# Mutating a minibinder against a nucleotidyltransferase domain

The target is a polymerase beta nucleotidyltransferase domain-containing protein from Chloroflexota, possibly just one domain of it. The site spans its C-terminal helix and a neighboring patch of loop, strand and helix.

Target sequence: MAAKLPVLPTSEQLQPIAQKFGVRLIVLFGSVARGRIHEESDIDVAVLTERPLTFNKRLKLWSALSPLFRADIDLAILNHANPLFGFRIANEGKVLFEGAPRVWENWKSYAVRYYWDTAKFREDLEKRLARSVERARYAISR

Starting binder, 85 residues: MKLTREQQIRKILLLIGLAQIALAQQDYDLFEAAADALDATIDGEDPKEKVEKFAYVYEMGLGQFDNPRKEELYEQLMKLFKESQ

Here is the predicted structure of the unmutated complex.
């Protein structure tokens, strides 16, 4: 039997939570966004907020959203998205809520530019890790 | 509180693994936090502040990538950190 797609909340259902938590964007990603469902899979949801959330407020946001999806959700915060993750969301994300016009389009453009602009740092970080590994070899072998 | 040699070696190996995965995911904030904790551990410094910062950065990035290996390493590191307190 083929797995059923979950019933997703409407933008209108999401509005009160978005207003309470200062949410600018709610995006579906992962297997549900691609139409591939494993039974008992969590629903992957990403949110962008106006201000960074404390850990406590992130948990409260998760708790408020979960009943609307009528399933467990796996919540990611776009304010701290690393460049690769942001690039994936820009390419595969499906918008469930947008707090103002063009927030999604503007965020996608930013995420793609950020991905390309940060590629140049990778070599320096690879060198840093290699130095730390070498130092670790001496510490372990002593 | 100072780590035993066995605890130091285990923490070093876990942090190397976490830093490698973070770099492969282009998670540069997580990488830097892991590398900072790694370097402090290698130097025999009290790693408490840097491990706490790493945990904060890790938790802020939850949900971005499913990676069972990263999760396993993180859980082992936090368990070891708690045991060494």

Every structure and binding outcome here is computed rather than measured. Each mutant is compared with its parent, the best design so far, and its mutations carry forward only if it ranks higher.

1. What does I9G do? Ile9, in the binder's first helix, rests against target Ile140. Result: The mutant ranks level with the parent. Glycine hardly reaches Ile140, but binder Ile12 picks up that contact, which may compensate.

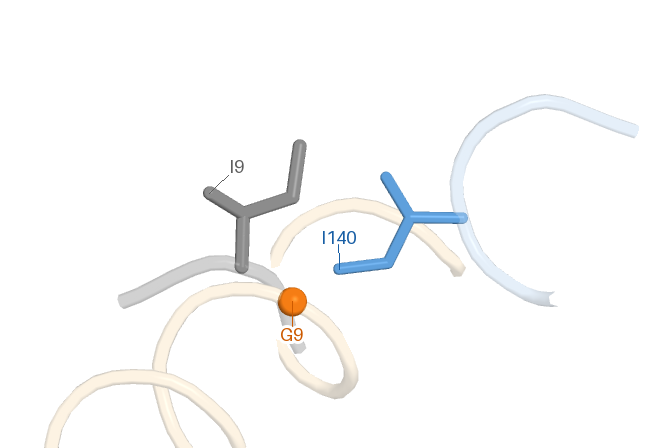
I9G beside target Ile140, with the old side chain gray, the new one orange and target residues blue. Only one of the repeated predictions is pictured each time, with dashes for its possible hydrogen bonds; the text follows the consensus of the predictions, so the two can differ.

2. How does L62A fare? Binder loop residue Leu62 hydrogen-bonds to target Arg58 through its backbone. Result: Predicted binding is essentially unchanged. Alanine keeps the bond, which needs no particular side chain.

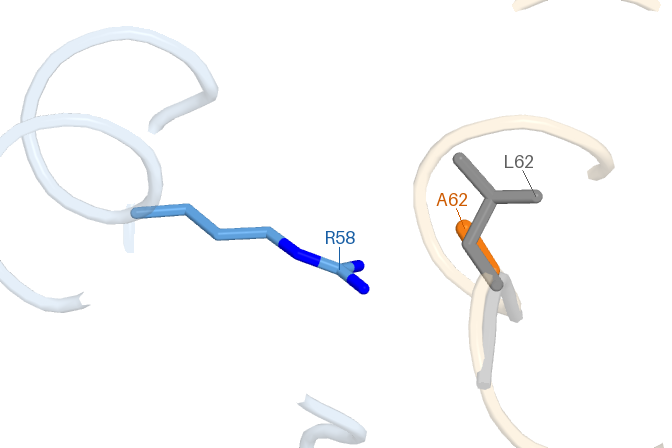
L62A beside target Arg58.

3. What about L62I, which puts a beta-branched residue at the same backbone contact with target Arg58? Result: The prediction is again about even. The bond persists, suggesting that side-chain shape matters little here.

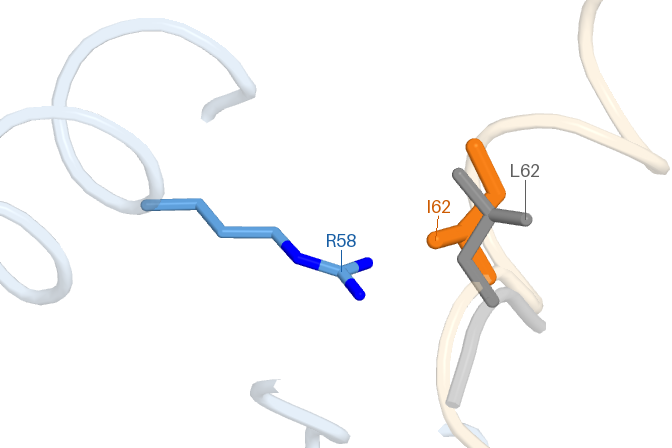
L62I beside target Arg58.

4. What comes of Q20M+D39E? Binder Gln20 touches target Leu129, while Asp39, in the binder's second helix, salt-bridges to target Arg128 and Arg135 and hydrogen-bonds to Ser132. Result: The ranking hardly moves. Methionine still meets Leu129, and glutamate loses Arg135 but holds Arg128 and Ser132, so keeping the negative charge may suffice.

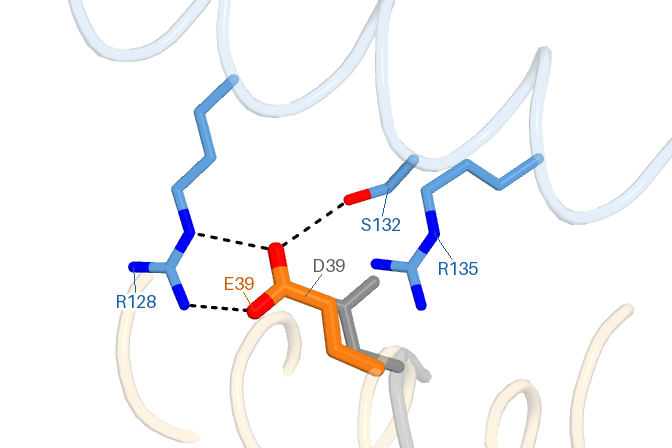
D39E with target Arg128, Ser132 and Arg135.

5. How does R5Y+A24E+E59Y compare? Binder Arg5 hydrogen-bonds to the backbone of target Ile140 and Arg142, Ala24 has no steady partner, and Glu59, in the third helix, bonds through its backbone to target Arg58. Result: It roughly ties with the parent. Tyr5 keeps the Ile140 bond, while Tyr59 keeps the Arg58 bond and adds packing on target Phe55, with no evident net benefit.

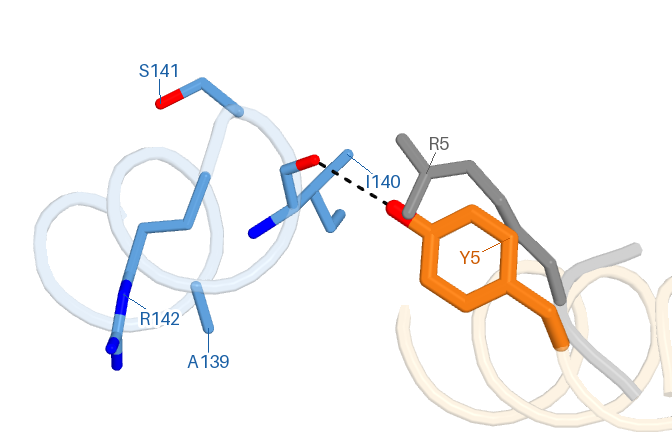
R5Y with target Ile140 and Arg142.

6. What happens with D36Y? Asp36, in the binder's second helix, forms a salt bridge with target Arg128. Result: The mutant comes out far behind in the prediction and cannot be placed reliably on the target. The likely cause is the lost charge pair, the ring's bulk, or both.

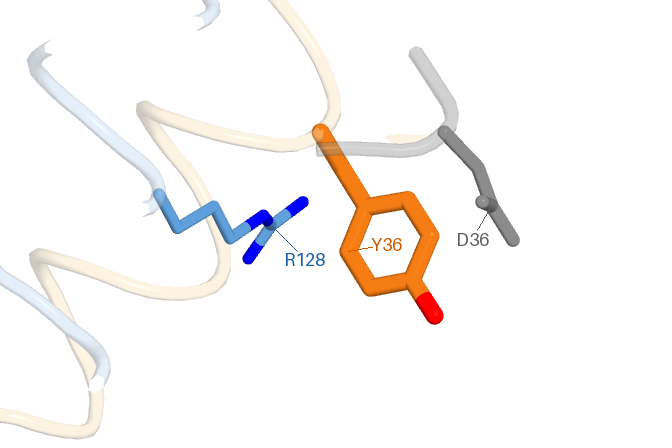
D36Y beside target Arg128.

7. Where does A19G+I42T land? Binder Ala19 grazes target Leu129, and binder Ile42 lies against target Ser132, Arg135 and Ala136. Result: It ranks far lower, with no dependable bound structure. Glycine may loosen the first helix and threonine offers less nonpolar surface, but their effects cannot be separated.

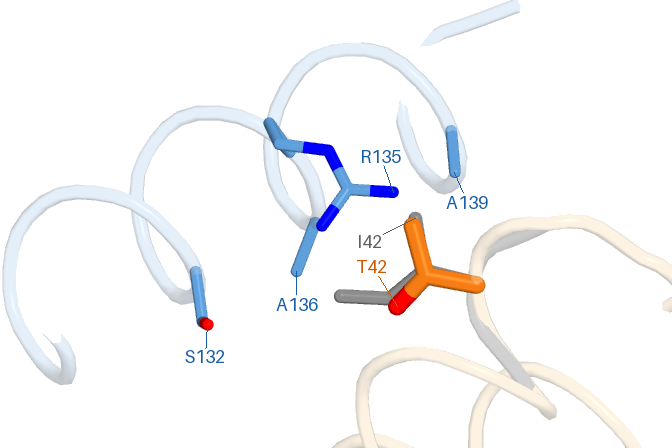
I42T overlaid on the parent's pose, with target Ser132, Arg135 and Ala136.

8. What follows from F31D+L38S+F65L? Binder Phe31 covers target Leu125 and Leu129, binder Leu38 meets target Ser132, and binder Phe65 sits on target Leu84 and Phe85. Result: This is expected to be a much weaker binder, and its pose is uncertain. Putting a charge against leucines is a plausible cost, though any of the mutations could contribute.

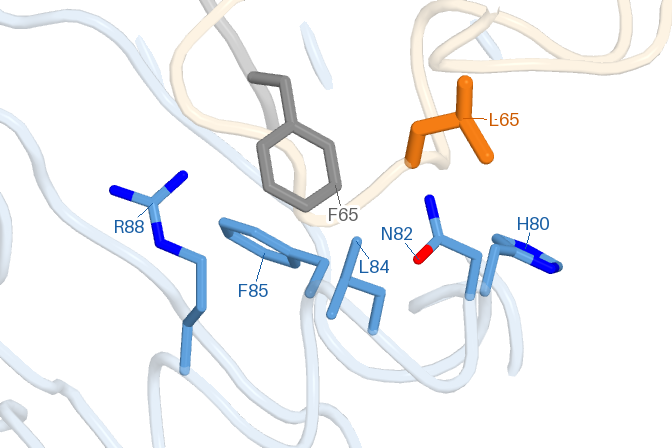
F65L overlaid on the parent's pose, with target Leu84 and Phe85.

9. What does Q26M+L62I+E75K do? In the binder, Gln26 touches target Leu84, Leu62 bonds to target Arg58, and Glu75 makes no lasting contact. Result: Predicted binding stays about the same. Met26 also reaches target Pro83, Tyr115 and Ala119, so a broader contact need not mean a higher rank.

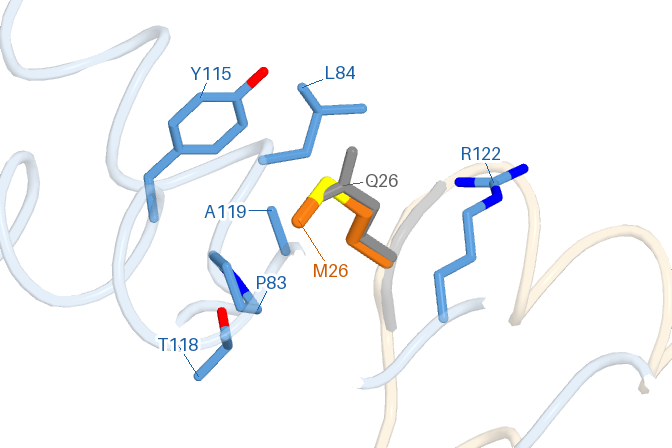
Q26M with target Pro83, Leu84, Tyr115 and Ala119.

10. How does I9F+I42L+M60K fare? Binder Ile9 and Ile42 lie along the target's C-terminal helix, while binder Met60 touches target His80 and bonds through its backbone to Arg58. Result: The combination is predicted to impair binding. Phe9 and Leu42 keep their packing, but Lys60 disengages and binder Asp39 loses target Arg135. Lysine may be unwelcome near the positive Arg58, although it is not tested alone.

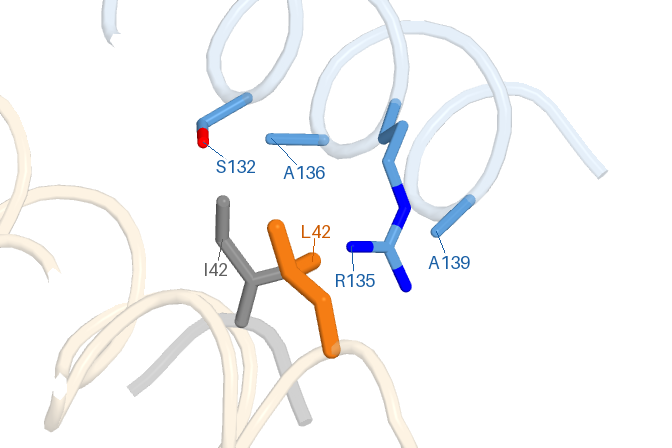
I42L with target Ser132, Arg135 and Ala136.

11. What about F31L+E59T? Binder Phe31 spans target Leu125 and Leu129, and binder Glu59 makes its backbone bond to target Arg58. Result: The mutant ranks lower. Leu31 reaches only Leu125, Thr59 loses the bond, and the binder shifts. The smaller side chain at 31 or threonine's poor fit in helices could be responsible.

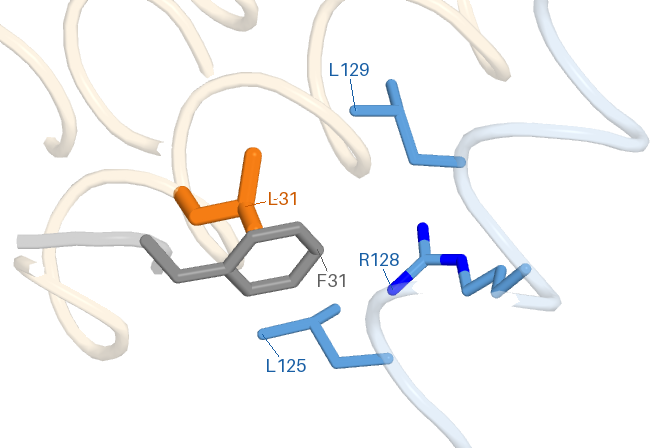
F31L with target Leu125 and Leu129.

12. What comes of R5I+Y28E+L62F? Binder Arg5 bonds to the target's C-terminal backbone, Tyr28 nestles against target Pro83 and Leu125, and Leu62 bonds to target Arg58. Result: These mutations are predicted to destabilize the complex greatly, and no trustworthy pose emerges. Since positions 5 and 62 tolerate other replacements, a charge on Tyr28's nonpolar patch is the leading suspect, though unproven.

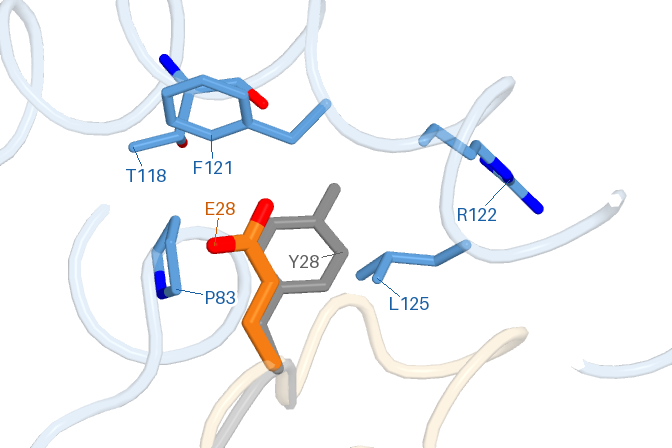
Y28E overlaid on the parent's pose, with target Pro83 and Leu125.

13. How does L23P+Y28P+I42L compare? Binder Leu23 contacts target Leu125 and Glu126, binder Tyr28 meets target Pro83 and Leu125, and binder Ile42 meets target Ser132, Arg135 and Ala136. Result: It falls far behind in the prediction. The binder moves, Pro23 loses contact, and Pro28 settles against target Pro83, Phe121 and Arg122. Proline cannot donate a backbone hydrogen bond, so both helices probably distort.

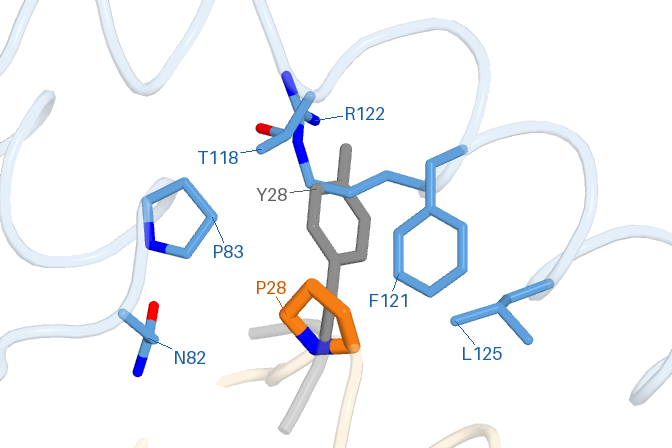
Y28P with target Pro83, Phe121, Arg122 and Leu125.

14. Where does D39V+F65Y land? Binder Asp39 engages target Arg128, Ser132 and Arg135, and binder Phe65 rests on target Leu84 and Phe85. Result: A much weaker binder is expected, with no clear placement. Valine cannot make aspartate's polar contacts, a likely explanation, but the tyrosine may also matter.

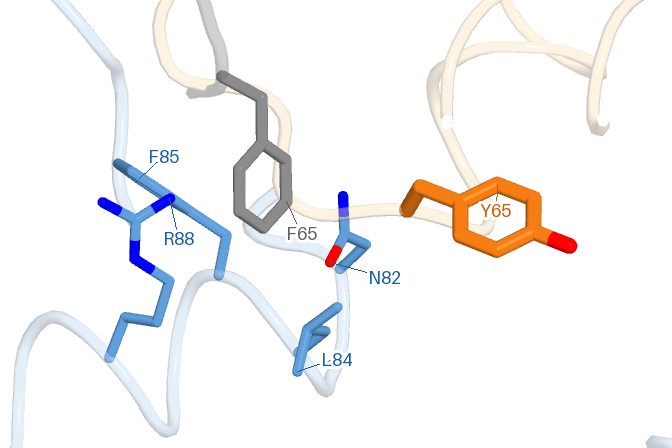
F65Y overlaid on the parent's pose, with target Leu84 and Phe85.

15. What happens with M60L+F65H? Binder Met60 contacts target Arg58 and His80, and Phe65, in the following loop, leans on target Leu84 and Phe85. Result: The mutant ranks higher and becomes the parent. Both new residues preserve those contacts, and His65 adds a hydrogen bond to target Asn82. That bond may explain the gain, though Leu60 could share the credit.

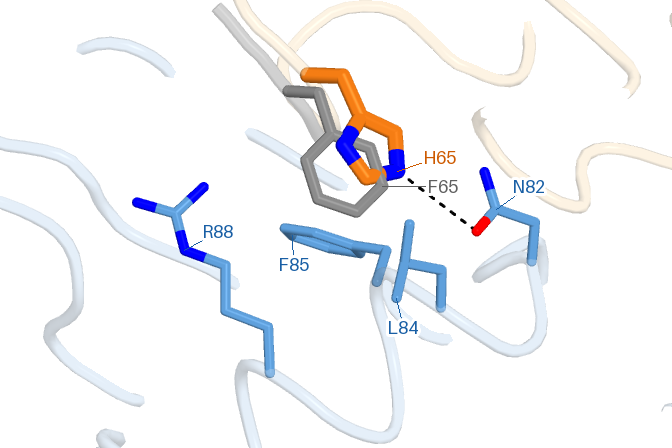
F65H with target Asn82, Leu84 and Phe85.

16. What does H65Q do? Binder His65 bonds to target Asn82 and touches Leu84 and Phe85. Result: The mutation is predicted to improve binding and carries forward. Gln65 retains Asn82 and Phe85, while binder Tyr56, Glu59 and Leu60 now meet target Phe55. A flexible amide may preserve the bond while letting the third helix settle closer.

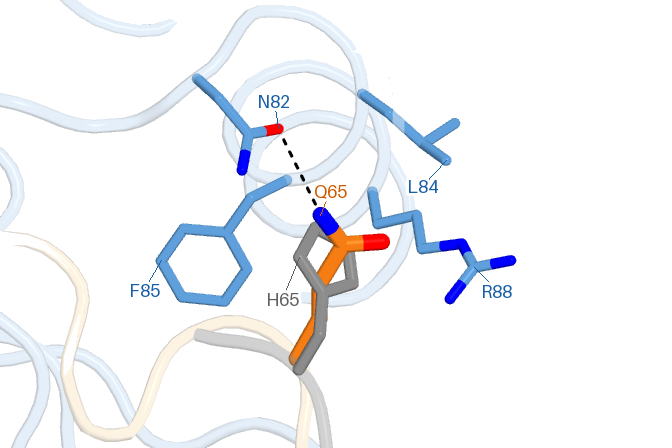
H65Q with target Asn82, Leu84 and Phe85.

17. How does E59R+L62K+D66K fare? Binder Glu59 touches target Phe55, the backbones of Glu59 and Leu62 bond to target Arg58, and binder Asp66 sits near target Asp44 and Asp74. Result: It comes out ahead in the prediction and is the new parent. Arg59 and Lys62 keep the old contacts, while Lys66 forms salt bridges with both aspartates. Turning repulsion into attraction is the likeliest reason, although D66K is not isolated.

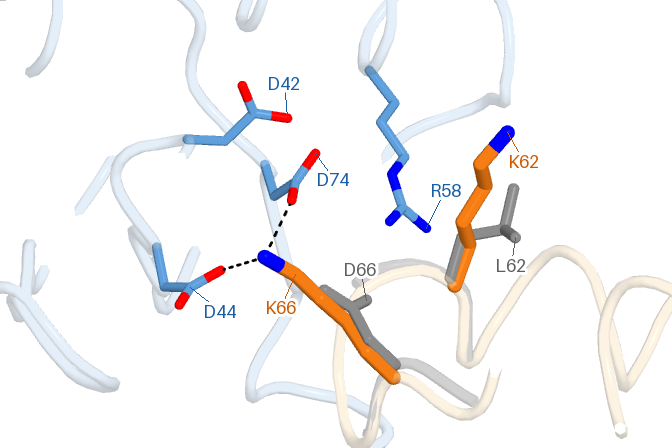
L62K and D66K with target Asp44, Arg58 and Asp74.

18. What about A24G+Q64N? Binder Ala24 only brushes target Leu84. Binder Gln64 hydrogen-bonds to the backbone of target His80 and Asn82 and to Asn82's side chain, and lies against Ala81 and Phe85. Result: The mutant ranks far lower. Asn64 retains only Phe85, and binder Tyr56 and Leu60 leave target Phe55. Asparagine is probably too short for the bonds, though glycine may also weaken the first helix.

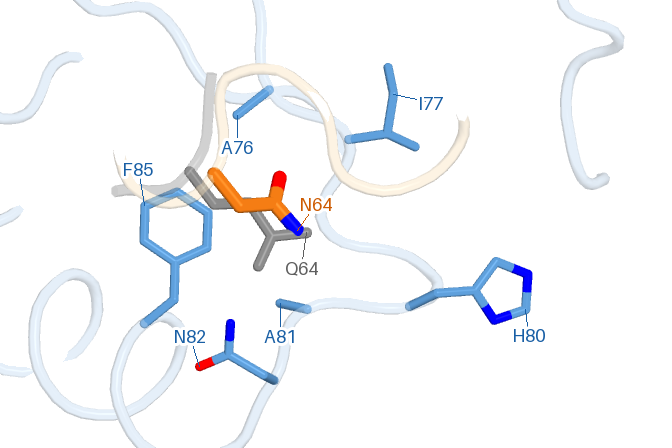
Q64N with target His80, Ala81, Asn82 and Phe85.

19. What comes of Q26Y+A35E+Q64Y? In the binder, Gln26 touches target Leu84, Ala35 touches target Arg128, and Gln64 bonds to the target's His80 to Asn82 loop. Result: The set is predicted to destabilize the complex severely. Tyr26 gains contacts, but Tyr64 trades its hydrogen bonds for packing on target Ala76. Arg128 pairs with binder Glu32 and Glu35 in place of Asp36 and Asp39. Either disruption could account for the drop.

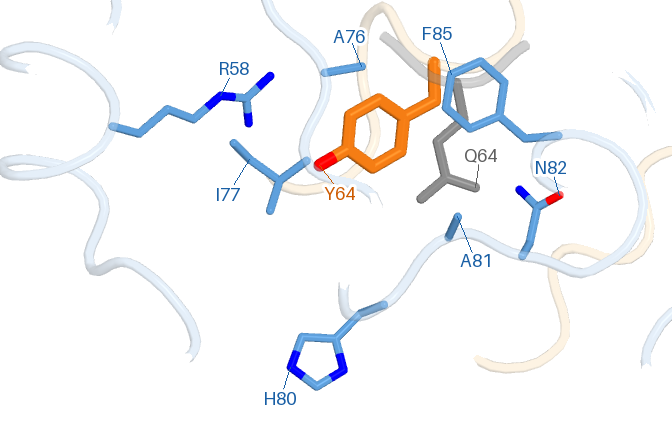
Q64Y with target Ala76, His80 and Asn82.

The best design overall is mutant 17, which carries E59R+M60L+L62K+F65Q+D66K and ranks far higher than the start in the prediction.

Final sequence: MKLTREQQIRKILLLIGLAQIALAQQDYDLFEAAADALDATIDGEDPKEKVEKFAYVYRLGKGQQKNPRKEELYEQLMKLFKESQ

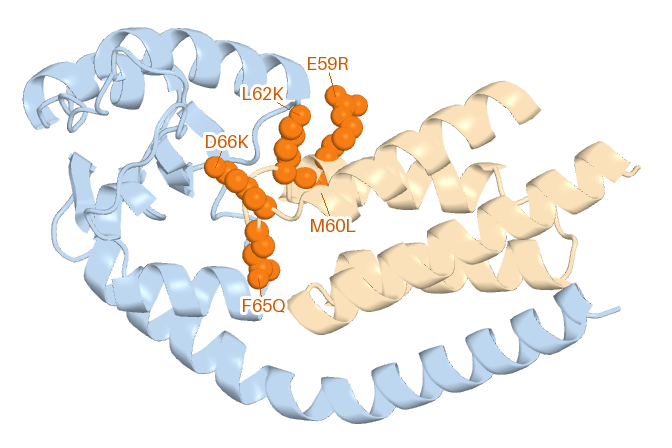
The final complex, with the target pale blue, the binder pale orange and side chains that differ from the start as orange spheres.

Along the target's C-terminal helix, the predictions favor keeping the binder's aromatic Tyr28 and Phe31 and nonpolar Leu23, Leu38 and Ile42, with acidic residues at 36 and 39 facing target Arg128 and Arg135. Much of this evidence comes from combined mutations, so individual roles remain inferences.

At the neighboring patch, they favor leucine at binder position 60, glutamine at 64, a hydrogen-bonding residue such as glutamine at 65 for target Asn82, and a positive charge at 66 for target Asp44 and Asp74. Binder positions 59 and 62 appear to accept varied side chains provided their backbones still reach target Arg58. The predictions argue against helical prolines, charges on the nonpolar contacts, removing the acids at 36 or 39, and shortening or enlarging Gln64.